# Shaping a nanobody against a Planctomycetota lipoprotein

A phenylalanine carried on a loop is the most distinctive residue of the site examined here, which also includes a strand bearing a tryptophan between two aspartates. The target is an ABC-type transport auxiliary lipoprotein component domain-containing protein from Planctomycetota, and the binder is a 116-residue nanobody.

Target sequence: MKKLALILAIAVMGATLSGCGKSQQGYSNQFLYPDNVESVYVEMFQNDTFRRGLEYELTDALAKRIEAETPYKIISDRDLADTVISGKIIDWDNDVLAYERQTGRPMEEQAEVVAVVNWKNLKTGQLMISEKRVSDSMTFSEWLNQSFNYASVVAANRLAERIVEQMQTKW

Starting nanobody: EVQLVESGGGLVQPGRSLTLSCAASGFPISLYDTGWYRQAPGKQRELVAAIFDDDPHAADSVKGRFTISRDNAKNSIYLQMNSLRPEDTALYYCAAMDPEGGKPYWGQGTQVTVSS

Residues are numbered sequentially along each chain, not by an antibody scheme. All structures, and all verdicts on whether binding rises, falls or holds, come from computation rather than experiment. Each candidate is built on the best design so far.

## The three CDR loops

The first candidate, A96F in CDR3, is predicted to weaken binding. A methyl group gives way to an aromatic ring, but neither this nanobody nor the starting one can be placed reliably on the target, so contacts offer no explanation.

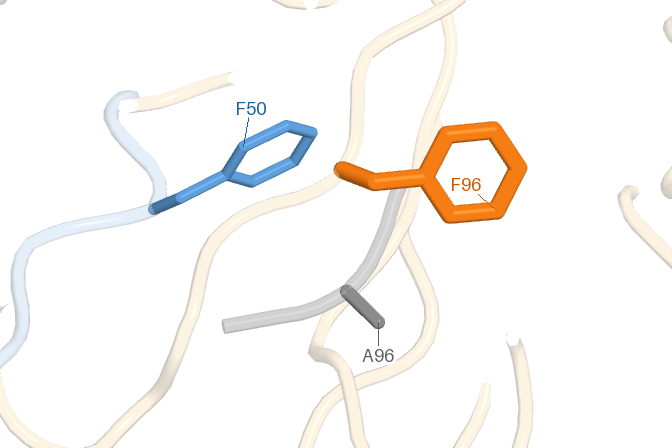
The A96F swap with target F50, showing the old side chain in gray, the new one in orange and the target residue in blue. Each close-up shows one of several predicted models, with close polar atoms joined by dashes; only those that persist from model to model count as bonds in the text.

With E100V, also in CDR3, predicted affinity is lower than at the start. The swap trades a negative charge for a branched hydrocarbon, and the binding mode remains uncertain.

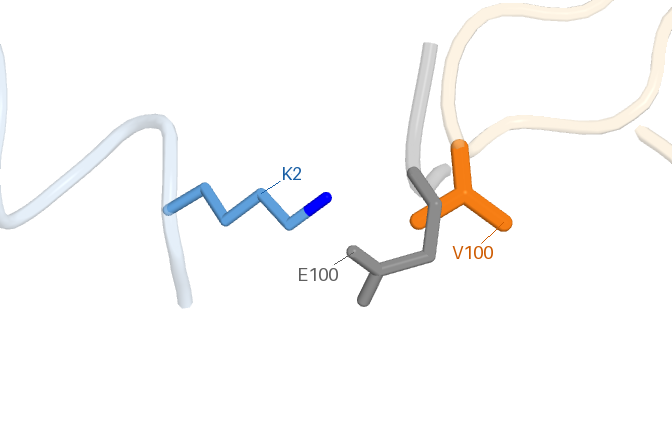
The E100V swap, drawn with target K2.

G35I in CDR1 is likewise predicted to weaken binding. Isoleucine needs room that glycine does not, although crowding is only a guess without a dependable model of the complex.

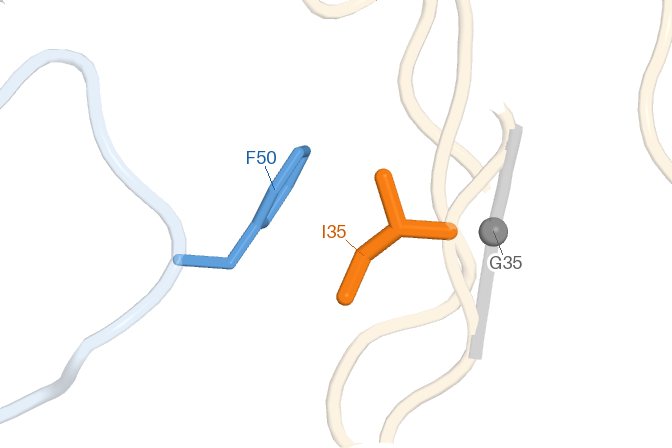
G35I and target F50, with the old binder superimposed on the new pose.

Back in CDR3, G101Y lowers predicted affinity. A large phenolic side chain appears at a flexible position, and the nanobody still has no well-defined orientation on the target.

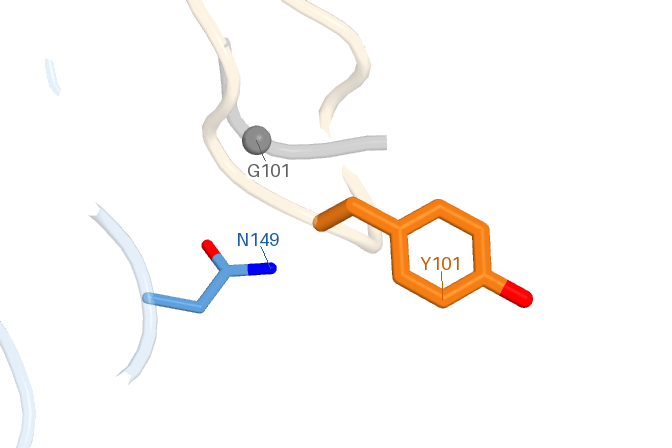
The G101Y swap, shown with target N149.

For F52D in CDR2, the prediction is weaker binding. A carboxylate replaces an aromatic ring, with no trustworthy contacts to compare, and the starting nanobody remains the best design so far.

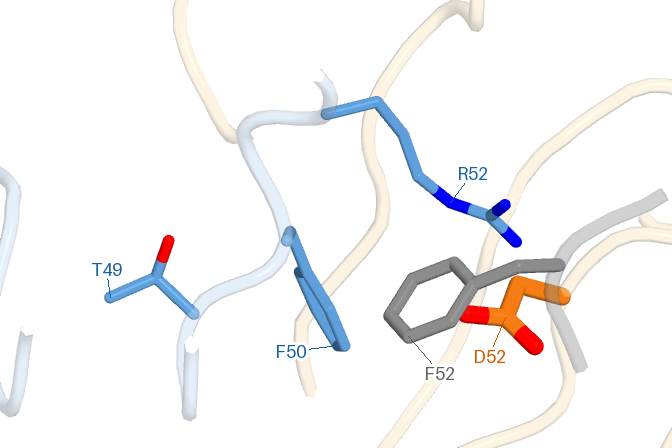
The binder's F52D swap with target T49, F50 and R52.

The CDR3 swap G101T is predicted to strengthen binding and is carried forward. The complex now has a defined arrangement, in which the backbone of binder T101 hydrogen-bonds with target N149, including that residue's own backbone. Because these bonds use the main chain, threonine may act by shaping the loop. Its small, β-branched side chain could favor a conformation that neither flexible glycine nor bulky tyrosine encourages.

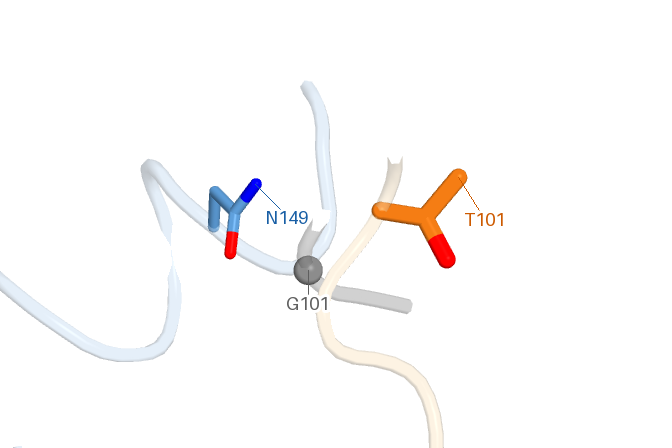
G101T and target N149, with the old binder superimposed on the new pose.

## The target's phenylalanine loop and acidic strand

The next candidate combines D33Y in CDR1 with M97Q and P104K in CDR3, and its predicted affinity is much higher. Binder D33 only grazes target F50 and R52, whereas Y33 rests against F50 and W92, aromatic neighbors that plausibly suit a ring better than a carboxylate. Binder Q97 preserves methionine's packing with target F50 and W92, gives up contact with R51, and adds a hydrogen bond to the W92 backbone.

Binder P104 lies against target W92, D93 and F148. Its replacement, K104, forms a salt bridge with target D91, hydrogen-bonds to the W92 backbone and stays against D93, bringing positive charge to an acidic strand.

The nanobody also shifts. Its framework L47 gains a backbone hydrogen bond to target D48, and its H57 both packs against and hydrogen-bonds to target R52. Meanwhile, binder R45 loses its salt bridges to target D91 and D93, and binder F52 leaves target F50. The gain cannot be assigned to any one swap, and all three join G101T in the best design so far.

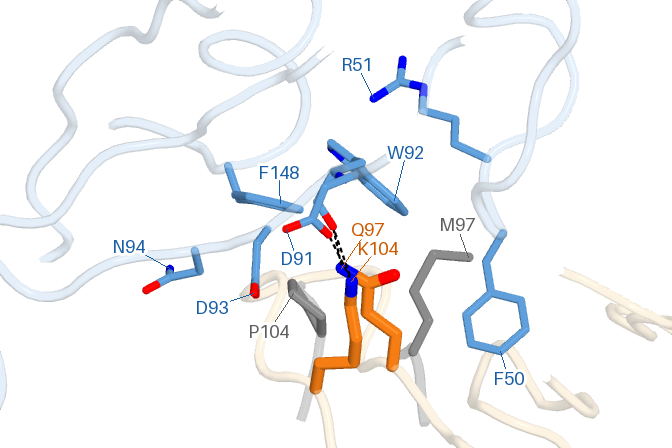
P104K and M97Q among target F50, R51, D91, W92, D93, N94 and F148.

Together, T34A in CDR1, H57Y in CDR2 and T101I in CDR3 leave predicted affinity about the same, and they are not kept. Binder position 34 only brushes target F50 with either side chain. Binder Y57 still lies against target R52 but lacks histidine's hydrogen bond, suggesting that this bond is dispensable. Binder T101, in the shifted complex, makes a backbone hydrogen bond to target N94, and I101 preserves it, as might be expected of another β-branched residue.

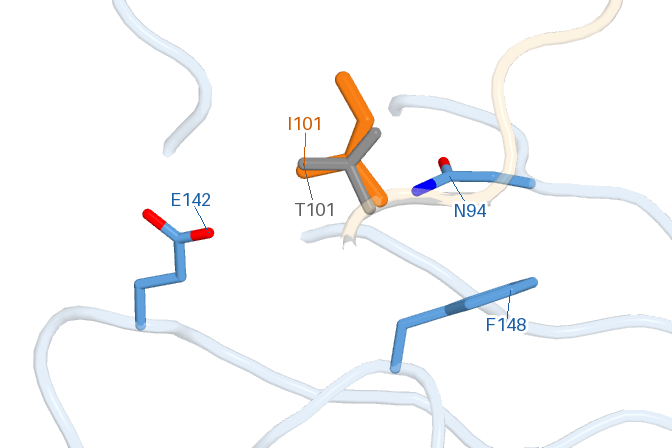
The T101I swap with target N94, E142 and F148.

A candidate carrying T34S, T101I and K104T is predicted to bind far more weakly. Binder S34 stays at the margin of target F50, and I101 again keeps the bond to target N94. Binder T104, however, makes no lasting contact, so lysine's interactions with target D91, W92 and D93 disappear. A side chain too short and uncharged to engage the strand is the likeliest cause, although this candidate does not isolate it.

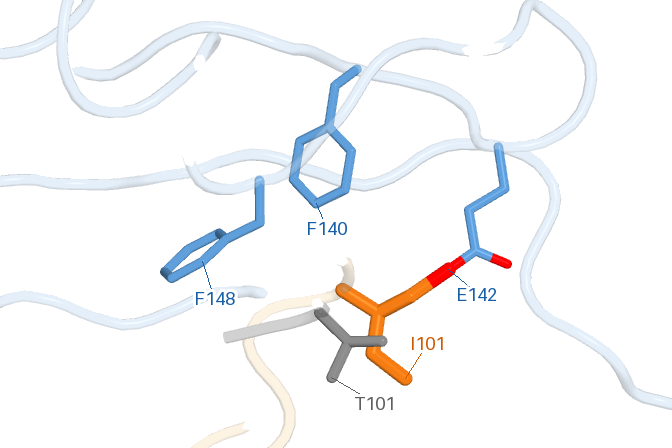
The T101I swap with target F140, E142 and F148.

On its own, K104N sharply lowers predicted affinity. Asparagine hydrogen-bonds to target D93 but reproduces neither the D91 salt bridge nor the bond to the W92 backbone. Binder H57 also loses its hydrogen bond to target R52. Taken with threonine, this suggests that polarity is insufficient at position 104, and that lysine's reach and charge matter. K104 is retained.

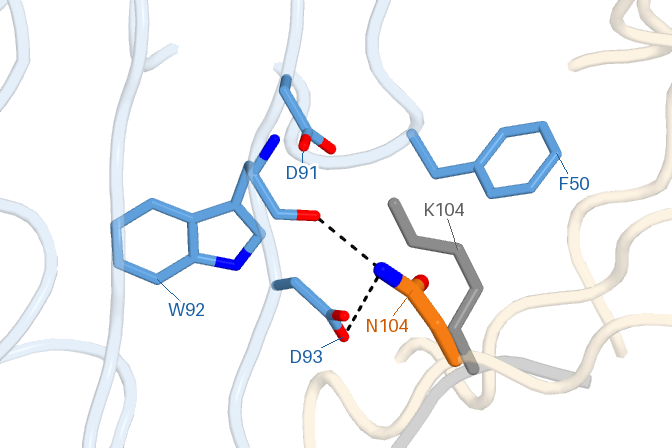
The K104N swap with target F50, D91, W92 and D93.

## CDR1 and the middle of CDR3

Combining T34D and G35L in CDR1 with G102Q in CDR3 is predicted to weaken binding greatly. Beforehand, binder T34 and G35 only skim target F50, while binder G102 lightly touches target D93, N94 and F148. Afterwards, the nanobody has no dependable placement. Added bulk at the glycines or the new charge could be responsible, but the effects cannot be separated.

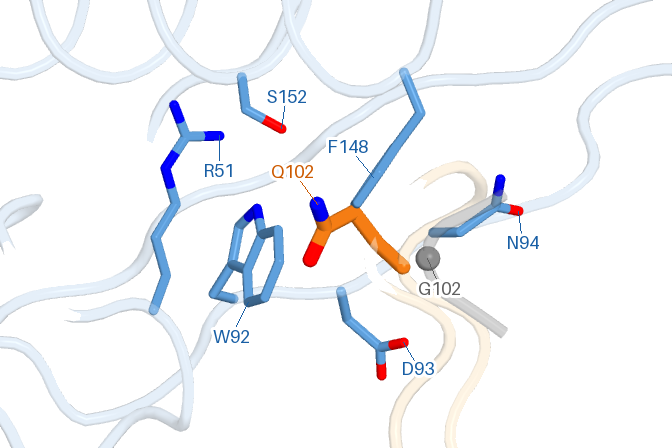
G102Q superimposed on the earlier design's pose, with target R51, W92, D93, N94, F148 and S152.

Predicted affinity is also much lower with G102D alone. Aspartate packs against target F148, which glycine merely grazes, but binder Y33 and Q97 both lose their packing with target W92, and Q97 loses its hydrogen bond there. Glycine may permit a loop shape that supports these contacts, or the added carboxylate may be unwelcome near target D93. The new local contact apparently fails to repay the losses elsewhere.

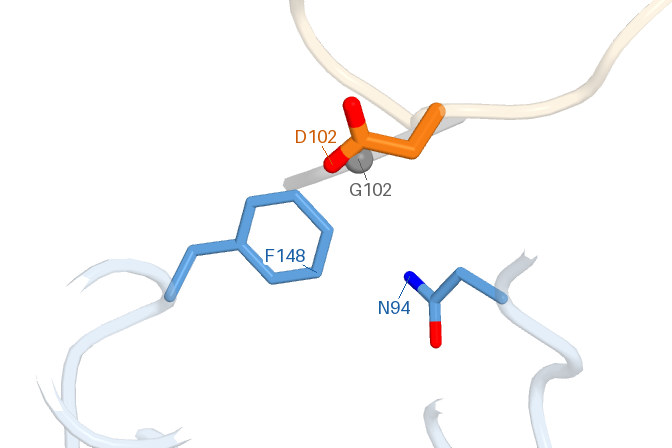
The G102D swap with target N94 and F148.

For Y33Q and G35R in CDR1, together with G102A, the prediction is far weaker binding. This candidate removes the ring that rests against target F50 and W92 and adds side chains at both lightly contacting glycines. Its position on the target becomes uncertain, so contacts cannot apportion the loss. The best design so far keeps its tyrosine and both glycines.

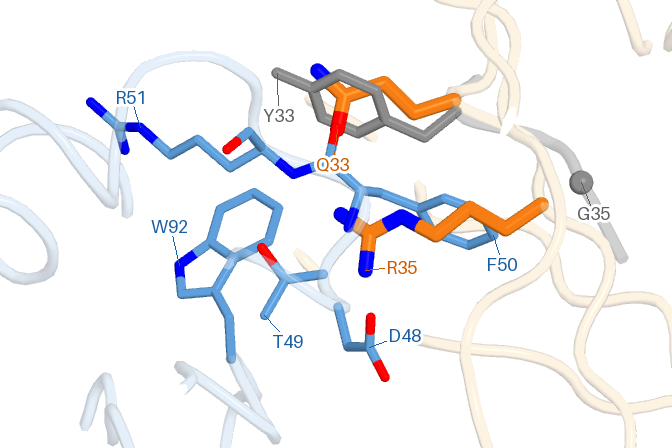
Y33Q and G35R superimposed on the earlier design's pose, with target D48, T49, F50, R51 and W92.

T34L in CDR1 has little effect on predicted binding and is not adopted. Like threonine, leucine scarcely reaches target F50. Binder L47 loses its packing with that ring, and binder H57 loses both its hydrogen bond and its packing with target R52, which suggests some tolerance in these contacts.

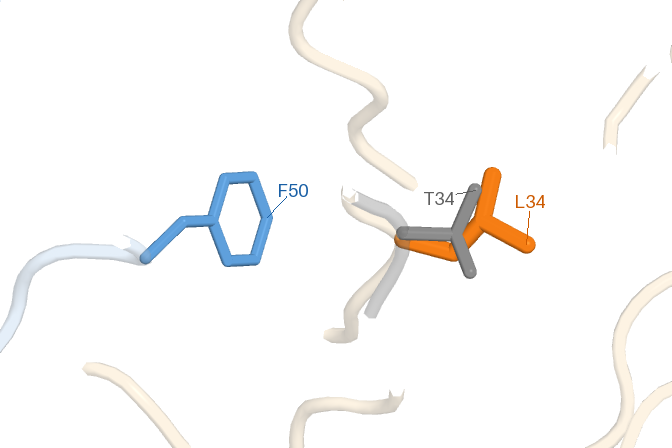
The T34L swap with target F50.

With P99Y in CDR3, predicted affinity is essentially unchanged, and proline stays. Binder P99 makes only glancing contact with target F148, and Y99 does the same with target N149. The larger ring apparently finds no useful surface to cover.

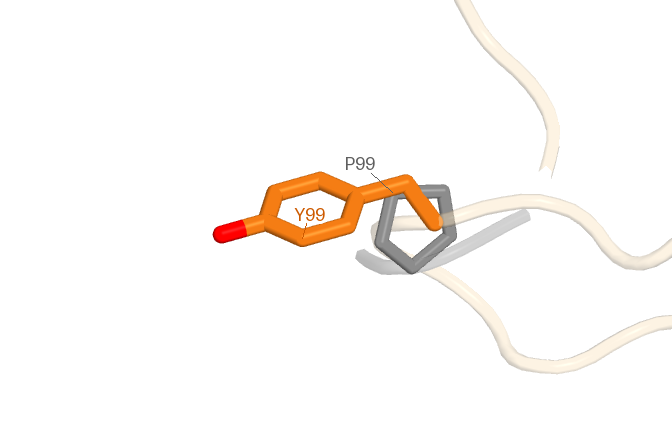
The P99Y swap, with no target residue near enough to be drawn.

## The interface as a whole

The best design overall carries D33Y, M97Q, G101T and P104K. Its interface is modelled with confidence, and its predicted affinity is far higher than that of the starting nanobody.

Final sequence: EVQLVESGGGLVQPGRSLTLSCAASGFPISLYYTGWYRQAPGKQRELVAAIFDDDPHAADSVKGRFTISRDNAKNSIYLQMNSLRPEDTALYYCAAQDPETGKKYWGQGTQVTVSS

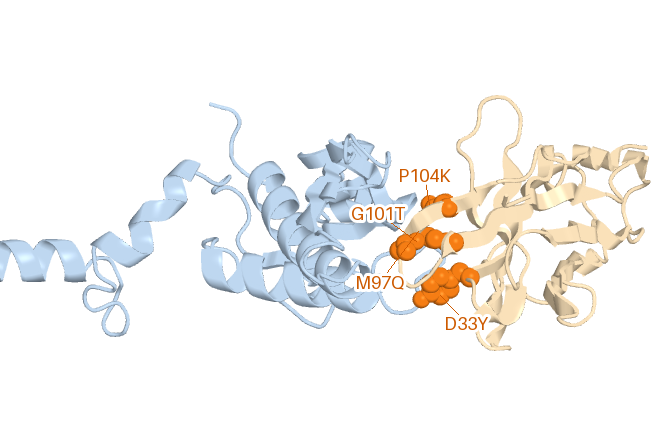
The whole final complex, with the target in pale blue, the binder in pale orange and the side chains that differ from the start as orange spheres.

The predictions favor a binder that surrounds target F50 while holding the neighboring acidic strand. Binder Y33, Y37, L47, A50, A95 and Q97 all pack against that ring, so the framework contributes alongside the CDRs, and framework Y37 and L47 also hydrogen-bond with target D48. An aromatic residue at binder position 33 and a glutamine able to pack and hydrogen-bond at 97 link target F50 to W92, although neither is tested alone. The clearest preferences are for a long, positively charged side chain at 104, facing target D91, and for a β-branched residue such as threonine at 101, whose backbone meets target N94.

The predictions disfavor short, neutral side chains at binder position 104 and aspartate at 102. Glycine is the safer choice at both 35 and 102, since every candidate replacing either has lower predicted affinity, though several also carry other swaps. Positions 34, 57 and 99 tolerate some variation, but none of the swaps tried there brings a predicted gain.